Engineer: The target is the methylated-DNA--protein-cysteine methyltransferase from Entomospira, or possibly one domain of it: MAGYYQSPIGWWKIEAVGEALTWVGMVDSVSFQEQATTLEQETMQQLDAYFHGRLTVFDVPYSLGELSPFSHQIFQLLLDHVGYGQRITYGELANMANAPGASRAVGRAMSSNPITIIVPCHRVVGRHQIGGYAWSTSKKIWLLDHELQHLRAQR

The starting design is a 68-residue minibinder: MSWYEEPELATAVWRVLKDNPDDTSPEAVEIRRLRAEARTTPDREDRAVILREMLRALEAFLRRKAAQ

Predicted complex (target, then binder):
């Protein structure tokens, strides 16, 4: 069972097992599914609110699966310290984890994120360039600009 | 909301609201209000205050249900 959400930058697939999301990511095509679970439907609604600028913090349950201790630490720091409309560099995040010089390891942790948007790896950028993103650099830029635009509109 | 410190709260709130979509008790109304407020509160310390209030409302809701 899976949910699908059409956003301004393309289609998203949402998968849950039991009471936890296990996947949020972009897809090139939509498969007809018989029905999304209740959690998948709730997540589609929160994604809709996010893409319309009405939601800045997600509150649906999810699981990142098994993580290395380093990846676990990096995602925790990201969720705790880098909110909507904010950014951090790979190097700064590595420094927060007491691993100076580990920017490439941070990048690898970001590429393993199964719950994109909700765990906001798009907010981790290079010092002089945006850096990579699982779905494309243009989509990363779009998400970053989207968040900034809606912060400004809330004045 | 920190998924290390409060993951059980997010799951419990999600479950309670899913199972009781039409409940209009003061506790349910407060949970829904606080959840909506938390969704638009990106500052972690400000959100933690809201989440503590939400936990109290959840506990009151569950006590009411258990007494019925």
């Amino acid at each position: 069972m899976a949910g699908y959400y059409q956003s301004p930058i393309g289609w998203w697939k949402i998968e849950a097992v039991g009471e936890a999301l296990t996947w949020v990511g972009m897809v090139d095509s939509v498969s007809f599914q018989e029905q999304a679970t209740t959690l998948e439907q709730e997540t589609m609604q929160q994604l809709d609110a996010y893409f319309h600028g009405r939601l800045t913090v997600f509150d649906v349950p999810y699981s990142l699966g098994e993580l290395s201790p380093f990846s676990h630490q990096i995602f925790q720091l990201l969720l705790d310290h880098v909110g909507y409309g904010q950014r951090i560099t790979y190097g700064e995040l590595a420094n927060m984890a007491n691993a100076p010089g580990a920017s490439r390891a941070v990048g690898r942790a970001m590429s393993s994120n199964p719950i994109t948007i909700i765990v906001p790896c798009h907010r981790v950028v290079g010092r002089h360039q945006i850096g990579g993103y699982a779905w494309s650099t243009s989509k990363k830029i779009w998400l970053l600009d989207h968040e900034l635009q809606h912060l400004r509109a809330q004045r | 909301m920190s998924w290390y410190e409060e993951p059980e709260l997010a799951t419990a709130v999600w479950r309670v609201l899913k199972d009781n979509p039409d409940d209009t008790s003061p506790e349910a109304v407060e949970i829904r209000r606080l959840r909506a407020e938390a969704r638009t509160t990106p500052d972690r310390e400000d959100r933690a205050v809201i989440l503590r209030e939400m936990l109290r409302a959840l506990e009151a809701f569950l006590r009411r249900k258990a007494a019925q």

How does it sit?

Analyst: Every structure and outcome here is computed, not measured. On the binder's first helix, Y4 meets target H72 and Q76, W14 rests against target E19, L39 and P61, R15 forms a salt bridge with target E19, and K18 leans on target T38. On the second, R35 and R39 both pair with target E42 and D59, while R39's backbone hydrogen-bonds to target T56 and V57. On the third, R44 pairs with target D80 and R47 lies against target V57.

Engineer: What does T41S do in the binder's loop?

Analyst: Predicted binding is reduced. T41 only grazes target T56 and V57, yet with serine the binder has no reliable placement. Threonine's extra methyl may help shape the loop; the contacts alone don't explain the result.

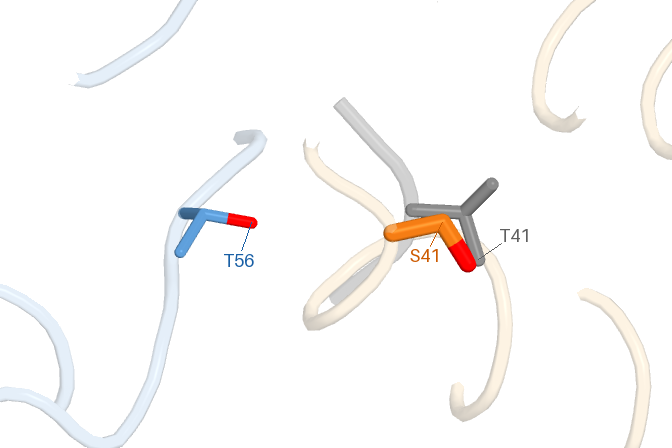
T41S near target T56, with the old side chain gray, the new one orange and target residues blue. In every panel, a dashed line is a polar contact in that particular model; the text counts only contacts that most of the models share.

Engineer: And A38I, on the second helix?

Analyst: That is a predicted loss. The alanine brushes target V57, and the isoleucine variant cannot be docked with confidence. A larger side chain may be hard to accommodate here.

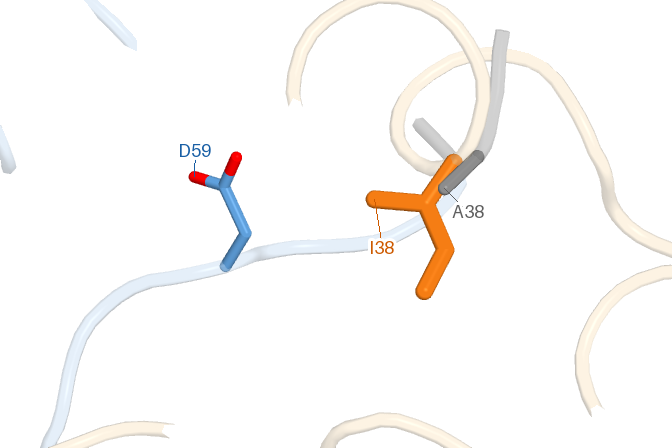
A38I with target D59.

Engineer: How about T40V, on the same helix?

Analyst: Predicted binding is improved, and this variant becomes the parent sequence. Both side chains make only light contact with target R54 and T56, so no new interaction accounts for the gain. Valine keeps the branched shape while replacing a hydroxyl with a methyl, which may suit the local packing.

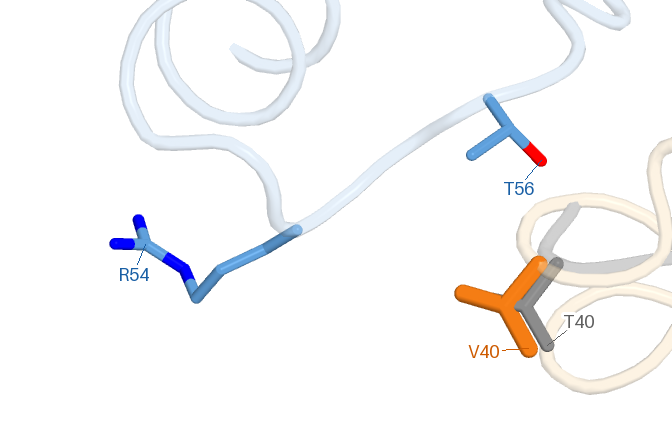
T40V beside target R54 and T56.

Engineer: What happens with W14N on the first helix?

Analyst: There is a large predicted loss. In the parent sequence, the tryptophan covers target E19, L39 and P61 and hydrogen-bonds to target E42. With asparagine, the binder's position becomes uncertain. A small polar amide probably cannot replace a broad ring lying against leucine and proline.

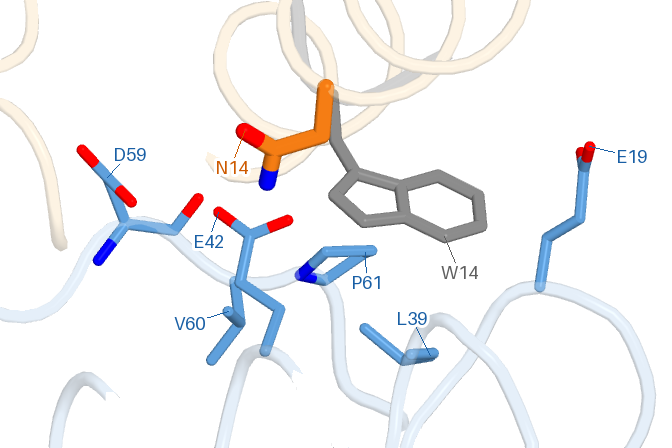
W14N laid onto the earlier design's pose, with target E19, L39, E42, D59, V60 and P61.

Engineer: And M54Q, on the third helix?

Analyst: It gives a large predicted gain and joins T40V in the parent sequence. Neither methionine nor glutamine keeps a steady contact with the target, but the whole binder shifts. Its A10 now meets target D59, and its K18 leaves target T38 to pair with target E19. Binder Y4 loses a contact with target Y62, and binder D19 comes near the like-charged target E19. The benefit seems indirect, perhaps arising from how the helices settle together.

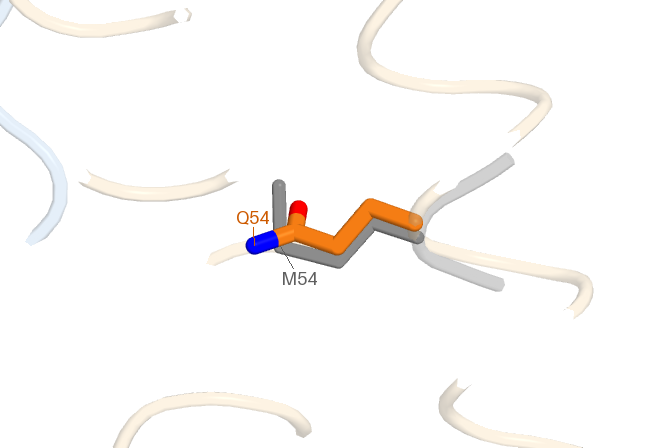
M54Q, with no target residue close enough to draw.

Engineer: What does P7R do on the first helix?

Analyst: Predicted binding is improved, so the parent sequence now carries P7R/T40V/M54Q. Proline hardly reaches target Y62, whereas arginine lies against it and hydrogen-bonds to its backbone. Binder W3 also gains contacts with target Q76 and L79 and a backbone hydrogen bond to target D80, and binder D19 is no longer close to target E19. Arginine's reach and hydrogen-bond donors plausibly help, as may removing a proline from a helix.

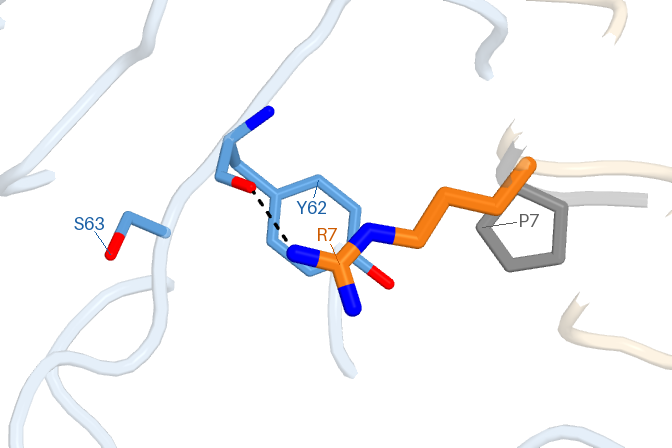
P7R with target Y62 and S63.

Engineer: How does R47L fare on the third helix?

Analyst: Predicted binding is reduced. Leucine rests on target V57 just as arginine does, but other contacts rearrange. Binder P42 trades target T56 for Y84 and L151, binder W3 stops resting against target D80, and binder R39 loses target Q46. Although leucine looks a natural partner for valine, arginine may hold the wider interface in a better arrangement.

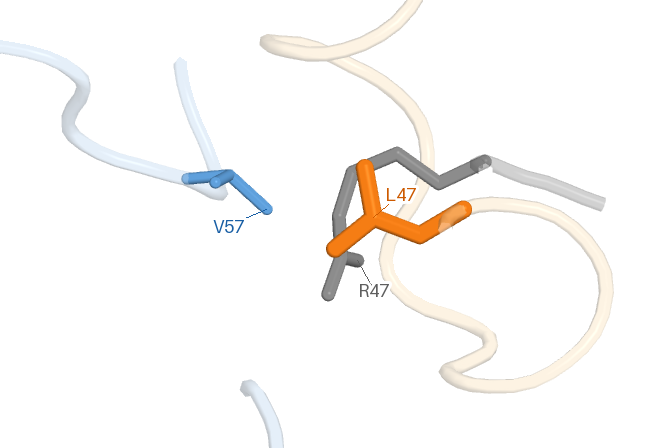
R47L beside target V57.

Engineer: What about A38M?

Analyst: The predicted loss is large. Methionine, like alanine, only skims target V57. Binder R7 adds a hydrogen bond to target Y62 and binder P42 reaches target L151, so the contacts offer no clear cause. Together with A38I, this suggests the position prefers a small residue to either branched or flexible bulk.

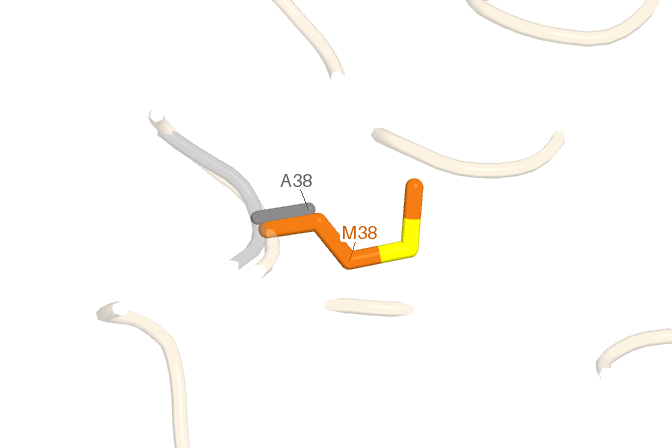
A38M, with no target residue near enough to show.

Engineer: And Y4H, near the start of the first helix?

Analyst: Predicted binding is essentially unchanged, and the parent sequence stands. By now Y4 has no lasting target contact, and histidine makes none either. Binder R44 loses its salt bridge with target D80 at no evident net cost.

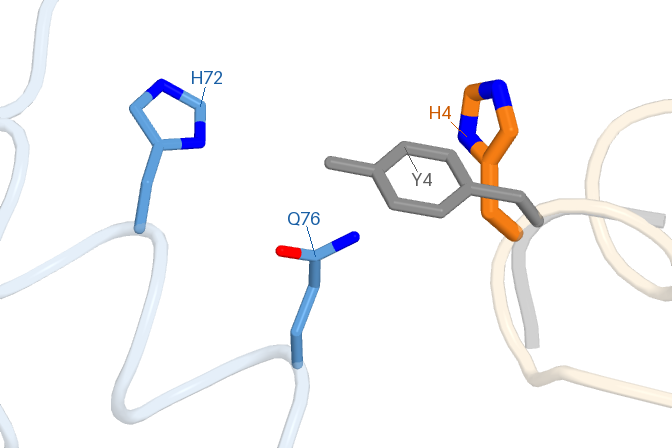
Y4H with target H72 and Q76.

Engineer: Does R15K make a difference?

Analyst: Predicted binding stays about level, so R15 remains. Lysine preserves the salt bridge with target E19, suggesting that either positive side chain can serve here.

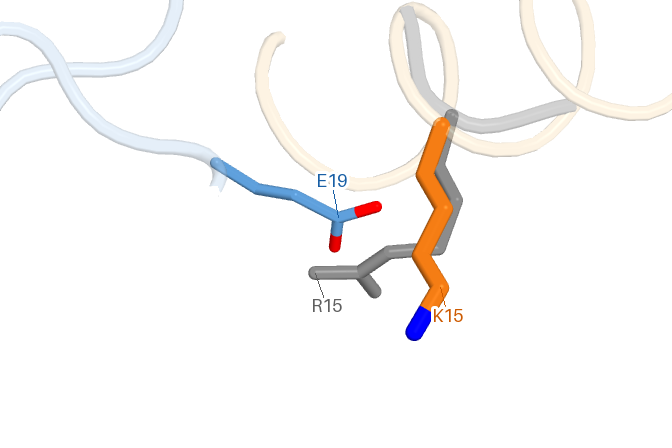
R15K with target E19.

Engineer: What about A10T on that helix?

Analyst: There is no clear predicted gain or loss, and alanine stays. Both residues sit against target D59, and binder R15 picks up some extra contact with target E19. There appears to be room for a modestly larger, uncharged side chain.

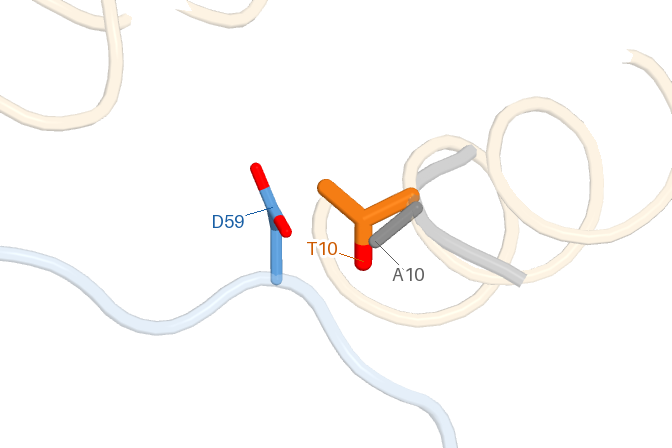
A10T beside target D59.

Engineer: How does W14Y compare?

Analyst: Predicted binding is about the same, and tryptophan is kept. Tyrosine still covers target L39 and P61, exchanges contact with target E19 for E42, and hydrogen-bonds to the backbone of target L39. Binder K18 settles against target E19 and T38, while binder D19 again approaches target E19. Set beside W14N, this points to a large aromatic ring as the useful feature.

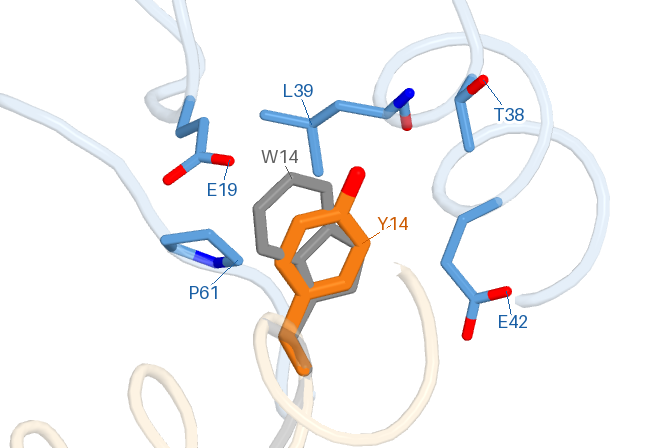
W14Y with target E19, T38, L39, E42 and P61.

Engineer: And W3Y?

Analyst: Predicted binding holds steady, and the substitution is not carried forward. Tyrosine retains the contacts with target L79 and D80, including the backbone hydrogen bond. It gives up target Q76 but hydrogen-bonds to target Y62, apparently an even exchange.

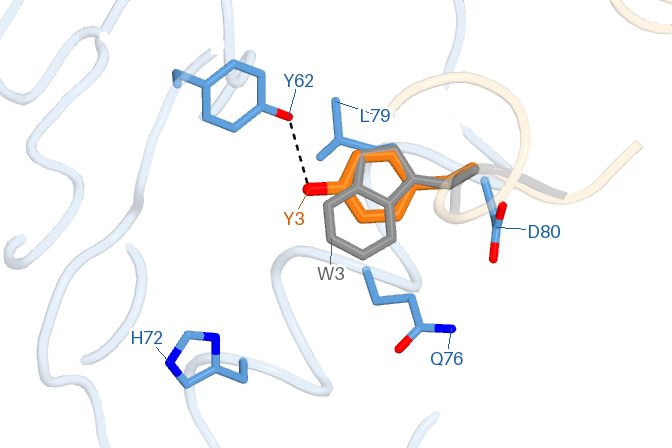
W3Y with target Y62, H72, Q76, L79 and D80.

Engineer: What does A10E do?

Analyst: Predicted binding is sharply reduced. Alanine sits against target D59, and with glutamate no dependable binding arrangement emerges. Since threonine is tolerated, the likely trouble is a negative charge facing the aspartate, though glutamate's length may contribute.

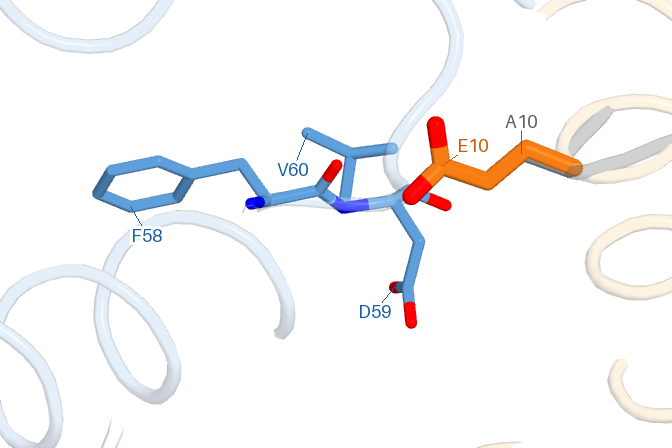
A10E laid onto the earlier design's pose, with target F58, D59 and V60.

Engineer: And R39E, on the second helix?

Analyst: That brings a large predicted loss. Arginine's salt bridges to target E42 and D59 both vanish, and glutamate puts a like charge next to D59. The backbone hydrogen bonds to target T56 and V57 survive, as does contact with target L55, and a hydrogen bond to target Q46 appears. These seem unable to offset turning attraction into repulsion.

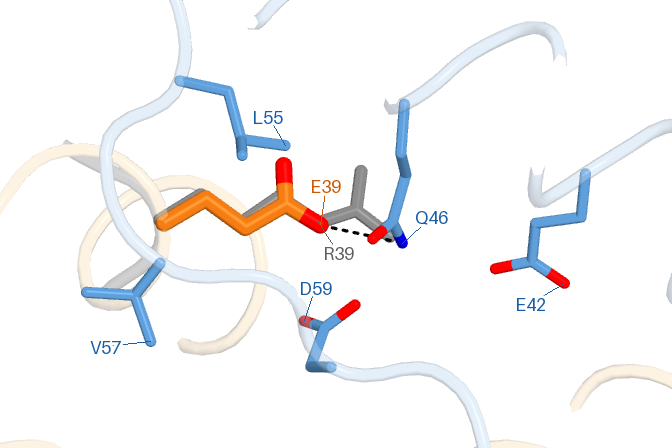
R39E with target E42, Q46, L55, V57 and D59.

Engineer: What about P42Y in the binder's loop?

Analyst: Predicted binding is greatly reduced. Tyrosine keeps proline's contact with target T56 and adds target L151, so lost contact is not the explanation. Proline's rigid backbone may be what holds this loop in a suitable shape.

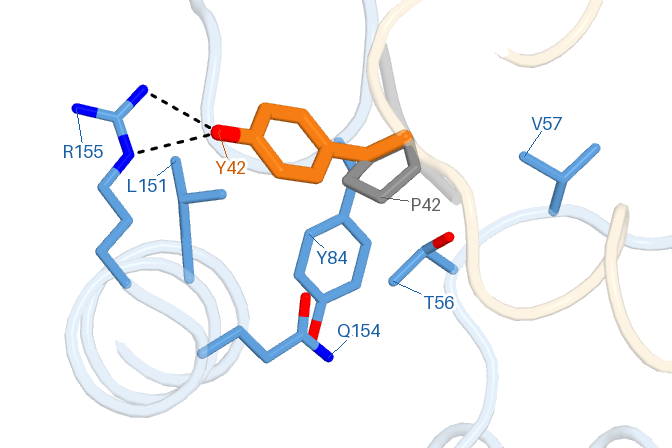
P42Y with target T56, V57, Y84, L151, Q154 and R155.

Engineer: Which design comes out best overall?

Analyst: The P7R/T40V/M54Q variant, which shows a large predicted gain over the start and a confidently modelled interface: MSWYEERELATAVWRVLKDNPDDTSPEAVEIRRLRAEARVTPDREDRAVILREQLRALEAFLRRKAAQ

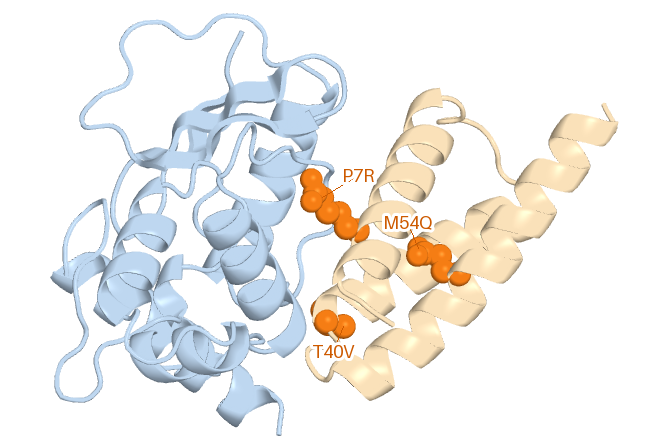
The final complex, with the target pale blue, the binder pale orange and the side chains that differ from the start as orange spheres.

Engineer: So what does this target want from a binder?

Analyst: The predictions favor positive side chains facing its acidic residues. Binder R35 and R39 pair with target E42 and D59, with R39's backbone also bonded to target T56 and V57. Binder R15 and K18 pair with target E19, and lysine serves equally at 15. Binder R44 meets target D80, although that salt bridge appears less essential.

They also favor tryptophan or tyrosine at binder position 14, over target L39 and P61, and at position 3, against target L79 and D80. Arginine suits position 7, beside target Y62, and is preferred to leucine at 47. Position 10 takes a small uncharged residue. Binder V40 and Q54 are favored despite little or no direct contact.

The changes to avoid are negative charge near target D59, a small polar residue at binder position 14, bulk at 38, and replacing loop residues T41 and P42 with serine and tyrosine, respectively.